# Ranking minibinder variants against a phage tail assembly protein

Target, a phage tail assembly protein from Negativicutes, or possibly one domain of it: MKEKENELVNAEIVDQENILHLTTPLPNGQTEIYFDFAKLNGYALLACMSQAKKKDKLMTVPALSMEYQAMVAAAAAKMKYDDILNLSGPDFMAACLKAQNFLLPKEP

Starting minibinder, 80 residues: SKKEKLFKEFEKLFDKYFERILKIVENQPDFEKIAIQLFKSFKQSVMYLFRKVVPPEMLEEYFKSAEKALKKYIEKKKKQ

Predicted structure:
Amino acid sequence: MKEKENELVNAEIVDQENILHLTTPLPNGQTEIYFDFAKLNGYALLACMSQAKKKDKLMTVPALSMEYQAMVAAAAAKMKYDDILNLSGPDFMAACLKAQNFLLPKEP
Amino acid sequence: SKKEKLFKEFEKLFDKYFERILKIVENQPDFEKIAIQLFKSFKQSVMYLFRKVVPPEMLEEYFKSAEKALKKYIEKKKKQ
Repeated sequence: MKEKENELVNAEIVDQENILHLTTPLPNGQTEIYFDFAKLNGYALLACMSQAKKKDKLMTVPALSMEYQAMVAAAAAKMKYDDILNLSGPDFMAACLKAQNFLLPKEP
Repeated sequence: SKKEKLFKEFEKLFDKYFERILKIVENQPDFEKIAIQLFKSFKQSVMYLFRKVVPPEMLEEYFKSAEKALKKYIEKKKKQ
């Protein structure tokens, strides 16, 4: 098997579960964001979903919606949604992918 | 140039992100339909969310090329 599964982006983009090392520090100088995904209960996730549907009118698979991922990332970091949106492009994408990974756990 | 380097970085991010989505759904019975729907949603999200970081015309150019690549990928999957 060749690494033609190079289309698999998991290994390069999401290599830490809960900590994002920012390429651009936050305004307060912080260089890392901690995502406490394990503390989000179903109520929190449904609240994120309700808000994300207002922004992603084409949502078909919630766990694959960038807006929902950003909402979940914000909730896990105890940040506002807009604070996640204001991250640099690479940092924003990395945050979304950490949430995606949480939302789509691999099951035996 | 700075614009060219920044855009190349975003192209890599967008490519890797959507390729992961395709892998997640690659074994679905209606892969062609689902992949096209997810591509439309991905394009809408990126066009809106990255509007302050990447000029819209560069995003449009990227998504024209990405759509072509997706169609080729779908056709290749049909032949297998």

The site is largely helical. Target Leu64, Met66, Phe92, Met93 and Leu97 form a nonpolar surface, accompanied by the polar side chains of Glu67, Gln69 and Gln100. The binder meets this surface with helices 1 and 2. All structures and outcomes here are computed, and none is measured at the bench. Each mutant is built on the best design so far, the incumbent, and compared with it.

## 1. L38F

Binder Leu38, in helix 2, rests against target Leu64. With phenylalanine in its place, predicted binding is weaker. The mutant has no reliable bound pose, so its contacts are unknown, but a rigid ring may fit this spot less well than leucine.

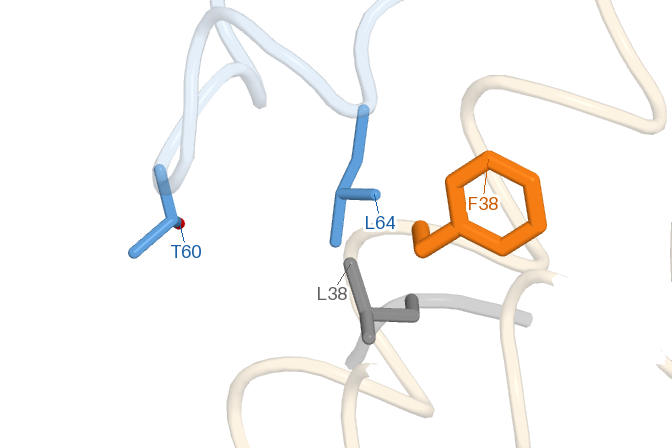
L38F with target Thr60 and Leu64, showing the old side chain in gray, the new one in orange and target residues in blue. Each close-up shows one of several predicted models, with close polar atoms joined by dashes; the text follows the consensus of the predictions, so the two can differ.

## 2. K16I+F50S

Binder Lys16, in helix 1, has no consistent target contact, while Phe50, in helix 2, lies against target Gly89, Phe92 and Met93. The double mutant is a poorer predicted binder and cannot be placed with confidence. Losing the large aromatic group is a plausible cause, though the two mutations are not separated here.

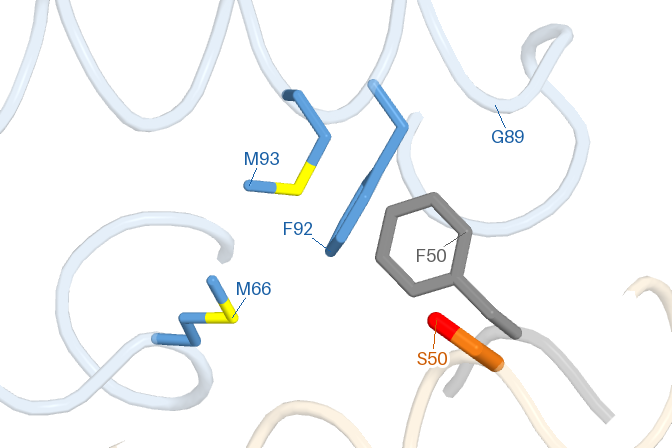
F50S with target Met66, Gly89, Phe92 and Met93.

## 3. L49K

Lysine replaces binder Leu49, a helix 2 residue touching target Met66, Glu67, Leu85 and Phe92. The mutation is expected to reduce affinity, and no dependable pose emerges. Although target Glu67 offers an opposite charge, the other neighbors are nonpolar and probably make it costly to strip water from lysine.

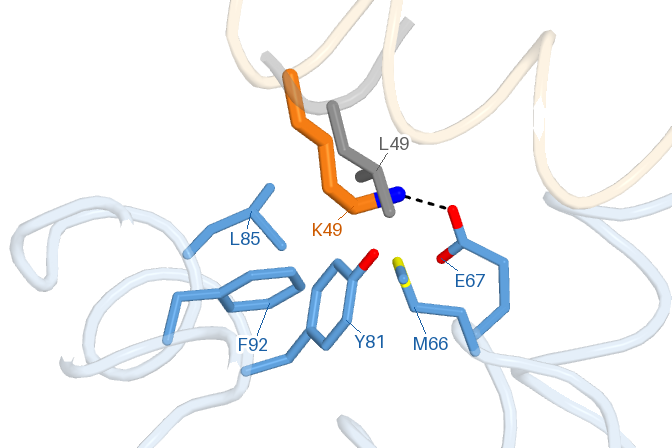
L49K among target Met66, Glu67, Tyr81, Leu85 and Phe92.

## 4. Y17W

Binder Tyr17, in helix 1, contacts target Met66, Met93 and Leu97 and hydrogen-bonds to Gln69. Tryptophan gives weaker predicted binding, with an uncertain pose. It keeps the aromatic character but is larger and lacks the hydroxyl, so it may be unable to combine packing and hydrogen bonding in the same way.

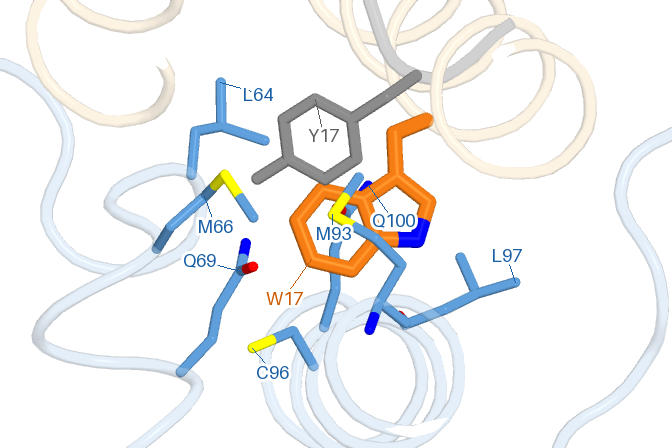
Y17W with target Leu64, Met66, Gln69, Met93, Cys96, Leu97 and Gln100.

## 5. E19T

Threonine replaces binder Glu19, a helix 1 residue with no lasting target contact. Predicted binding is about the same, and the starting design remains the incumbent. Thr19 does not engage the target either, which probably explains the tolerance. Elsewhere, binder Phe10 loses touch with target Pro90, and binder Leu49 with target Glu67, at no evident cost.

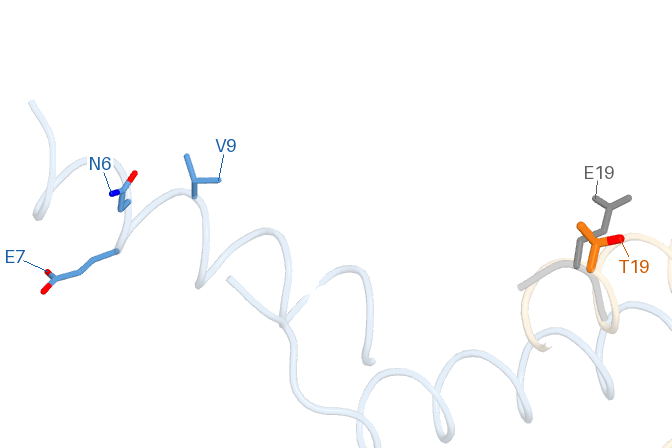
E19T with target Asn6, Glu7 and Val9.

## 6. L38H

Binder Leu38, the helix 2 partner of target Leu64, now becomes histidine. The result is a poorer predicted binder with no trustworthy pose. Both a nonpolar ring and a polar one fall short here, suggesting that leucine's branched aliphatic shape matters.

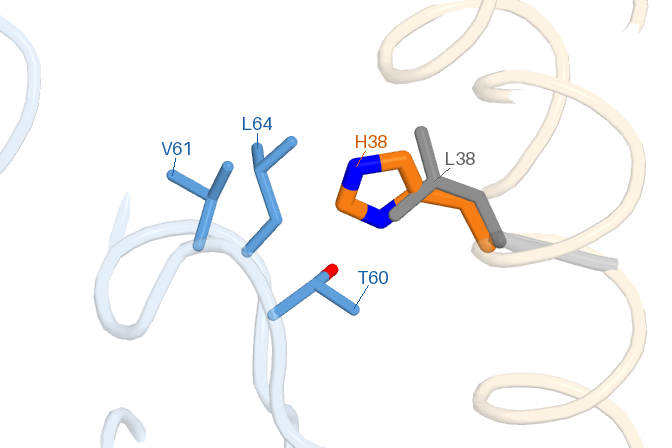
L38H beside target Thr60, Val61 and Leu64.

## 7. I21N

Binder Ile21, in helix 1, leans on target Leu64. With asparagine, predicted binding is much stronger, and this mutant becomes the incumbent.

Asn21 still touches target Leu64 and adds a hydrogen bond to Gln100, while binder Leu49 loses contact with target Glu67. The likely advantage is that a compact amide serves both a nonpolar and a polar neighbor, whereas isoleucine's side chain can only pack.

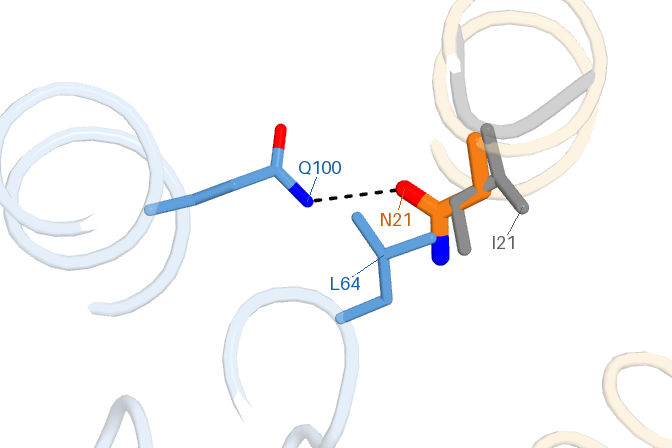
I21N with target Leu64 and Gln100.

## 8. F50T

Threonine replaces binder Phe50, whose ring covers target Gly89, Phe92 and Met93. This is expected to reduce affinity sharply.

Thr50 makes no sustained target contact, and a new hydrogen bond from binder Gln44 to the backbone of target Lys55 does not compensate. A small polar side chain probably cannot reach across the nonpolar patch, a reading that also fits the earlier mutant containing F50S.

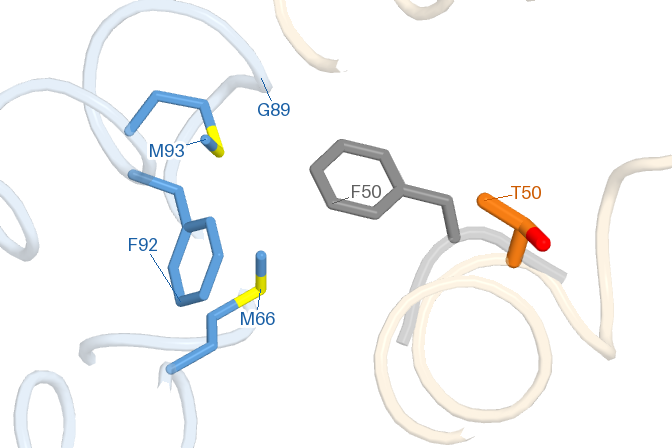
F50T with target Met66, Gly89, Phe92 and Met93.

## 9. S45V

Binder Ser45, in helix 2, sits against target Met66 and hydrogen-bonds to Glu67. The valine mutant is a far poorer predicted binder, and its placement is unreliable. Valine removes the hydroxyl and adds bulk close to the backbone, so a lost hydrogen bond, crowding or both may be responsible.

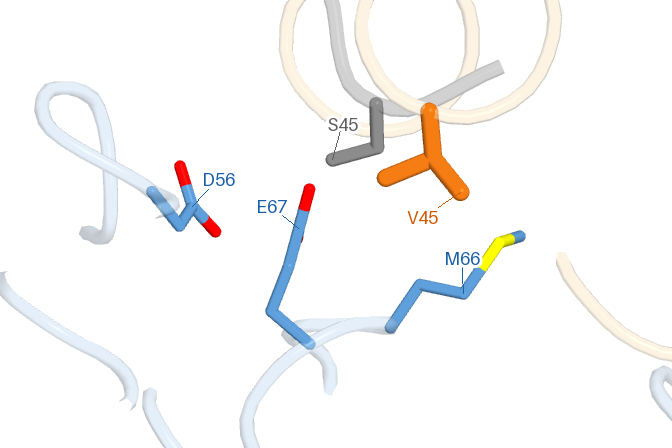
S45V laid onto the earlier design's pose, with target Asp56, Met66 and Glu67.

## 10. F10Q+Y48K

Binder Phe10, in helix 1, touches target Gly89, while binder Tyr48, in helix 2, has no regular partner on the target. Together the mutations are expected to enhance affinity, and both join I21N in the incumbent.

Gln10 keeps the Gly89 contact. Lys48 forms a salt bridge with target Glu67 and a hydrogen bond to the backbone of target Lys55. Binder Phe14 and Leu49 also regain contact with target Met93 and Glu67, respectively. The lysine's polar bonds offer a plausible explanation, but neither mutation is tested alone.

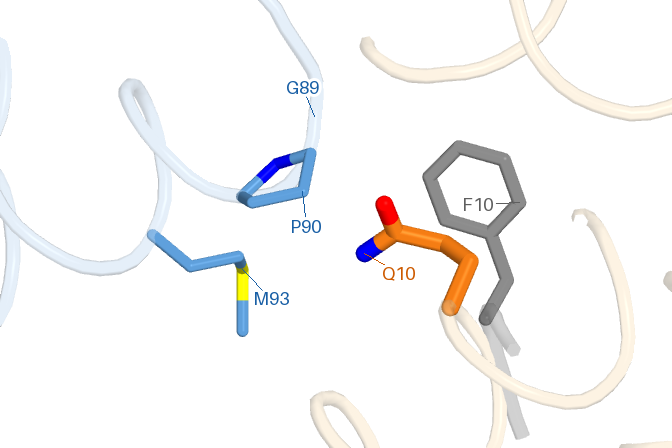
F10Q near target Gly89, Pro90 and Met93.

## 11. Q10Y

Binder Gln10, against target Gly89, becomes tyrosine. Predicted binding is essentially unchanged, so the incumbent keeps glutamine.

Tyr10 also touches Gly89, while the contacts of binder Phe14 with target Met93 and binder Leu49 with target Glu67 drop out. Glycine offers only backbone to lean on, which may be why an amide and a ring serve about equally.

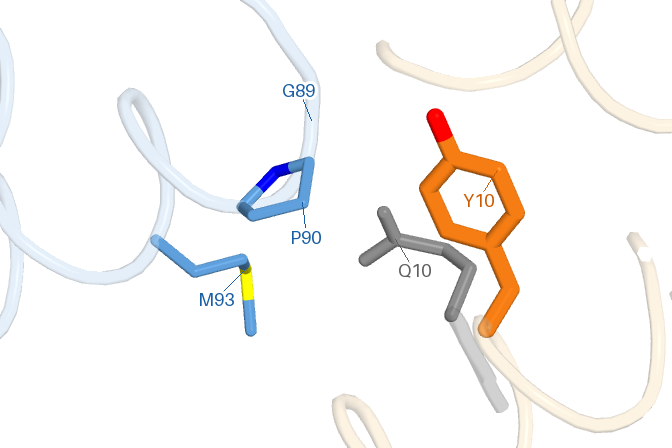
Q10Y near target Gly89, Pro90 and Met93.

## 12. N21Y

Tyrosine replaces binder Asn21, which touches target Leu64 and hydrogen-bonds to Gln100. Predicted binding is much weaker, with no well-defined pose. Tyrosine can hydrogen-bond too, but its hydroxyl sits at the far end of a bulky ring. Taken with the isoleucine comparison, this suggests that the position favors a side chain both short and polar.

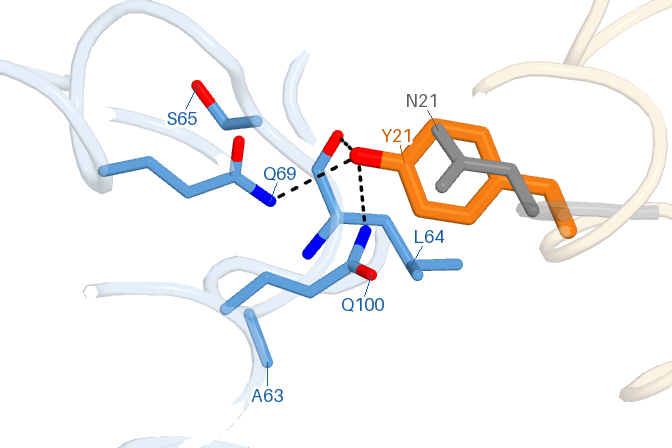
N21Y with target Ala63, Leu64, Ser65, Gln69 and Gln100.

## 13. L49I

Binder Leu49, in contact with target Met66, Glu67, Leu85 and Phe92, changes to its isomer isoleucine. The mutant is a better predicted binder and takes over as the incumbent.

Ile49 retains only target Met66 and Phe92, so the contacts do not explain the gain. Branching nearer the backbone may fit better while preserving the nonpolar character that L49K gives up.

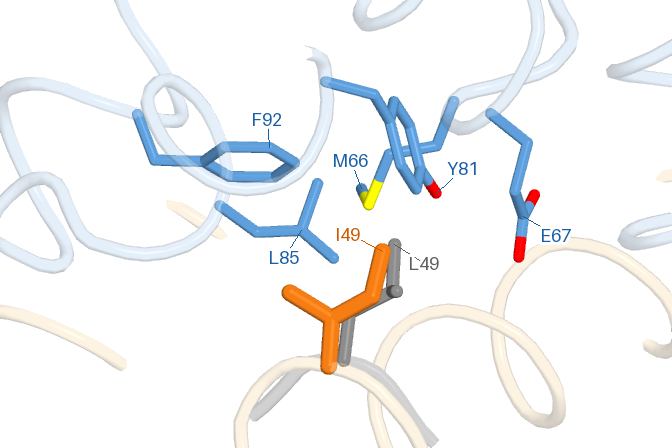
L49I among target Met66, Glu67, Tyr81, Leu85 and Phe92.

## 14. F14R

Binder Phe14, in helix 1, rests on target Met93. Arginine here is expected to reduce affinity greatly, and the mutant has no credible pose. Aromatic rings pair well with methionine, and a charged group is probably a poor substitute against that nonpolar side chain.

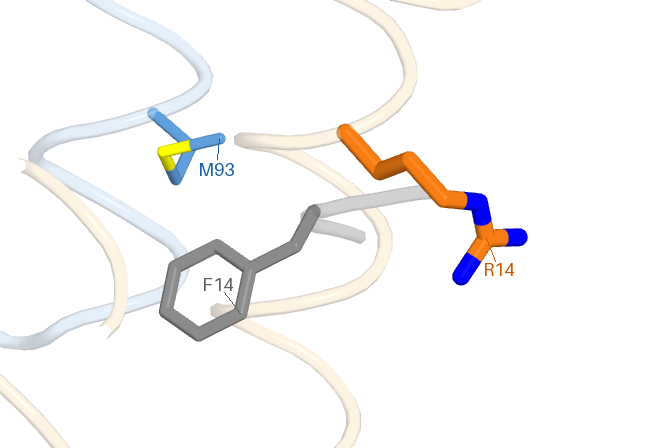
F14R laid onto the earlier design's pose, with target Met93.

## 15. Y17E+K40Q

In the incumbent, binder Tyr17 contacts target Met66, Gln69, Met93 and Leu97, and hydrogen-bonds to Gln69 and the Leu64 backbone. Binder Lys40, in helix 2, only grazes target Leu58. The double mutant is a much poorer predicted binder.

It adopts a different pose. Glu17 lies against target Leu64 and Ser65 and hydrogen-bonds to Ser65, but comes close to the like charge of target Asp56. Gln40 has no stable target contact. Loss of the tyrosine's packing plausibly drives the shift, though a contribution from K40Q cannot be excluded.

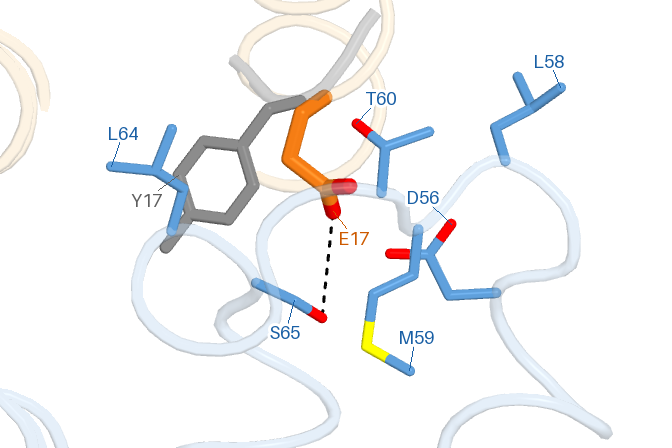
Y17E with the old binder laid onto the new pose, showing target Asp56, Leu58, Met59, Thr60, Leu64 and Ser65.

## 16. K40L+S45K

Binder Lys40 brushes target Leu58, and binder Ser45 touches target Met66 while hydrogen-bonding to Glu67. With both mutations, predicted binding is weaker.

Leu40 stays at the margin. Lys45 lies along target Met66 and Glu67, forming a salt bridge with Glu67 and a hydrogen bond to Tyr81, and binder Asn21 gains a hydrogen bond to the backbone of target Leu64. However, binder Lys48 loses its bonds to target Glu67 and Lys55, and binder Ile49 leaves target Met66. The two lysines may compete for one carboxylate, although the effect of S45K is not isolated.

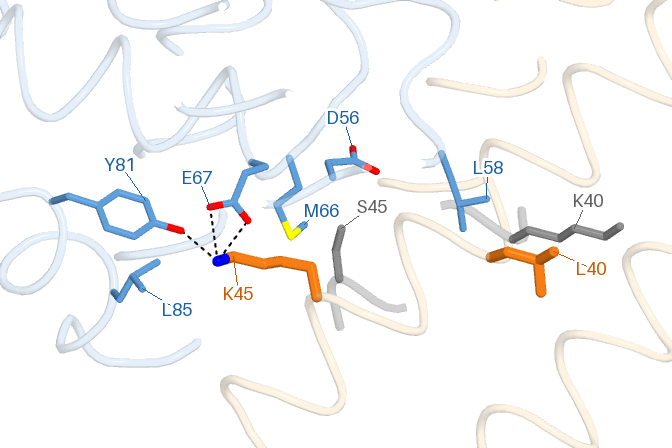
K40L+S45K with target Asp56, Leu58, Met66, Glu67, Tyr81 and Leu85.

## The final design

The overall best is mutant 13, which carries F10Q+I21N+Y48K+L49I. Its predicted binding is much stronger than that of the starting design, and its interface is modelled with confidence.

Final sequence: SKKEKLFKEQEKLFDKYFERNLKIVENQPDFEKIAIQLFKSFKQSVMKIFRKVVPPEMLEEYFKSAEKALKKYIEKKKKQ

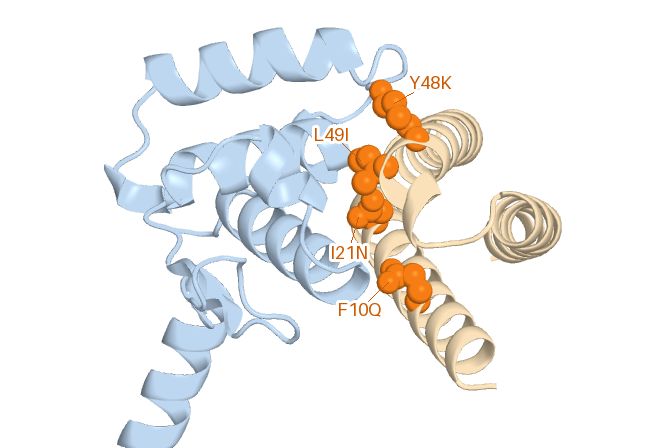
The whole final complex, with the target in pale blue, the binder in pale orange and the side chains that differ from the start as orange spheres.

## What this target wants from a binder

The predictions favor a nonpolar center with closely matched shapes. On the binder, that means Phe14 against target Met93, Phe50 over target Gly89, Phe92 and Met93, and Tyr17 combining ring packing with a hydrogen bond to target Gln69. Branched aliphatic side chains complete it: leucine at binder position 38 against target Leu64, and isoleucine at 49 against target Met66 and Phe92.

Around that center, they favor polar groups of suitable reach. Binder Asn21 meets target Gln100, and binder Ser45 meets target Glu67. Binder Lys48 also pairs with Glu67, though its support comes from a double mutant. Binder positions 10 and 19 appear more tolerant.

The predictions disfavor rings at binder positions 21 and 38, tryptophan at 17, positive charge at 14 or 49, a small polar residue at 50 and valine at 45. Double mutants also argue, less directly, against glutamate at 17 and lysine at 45, where a new salt bridge appears to displace an existing one.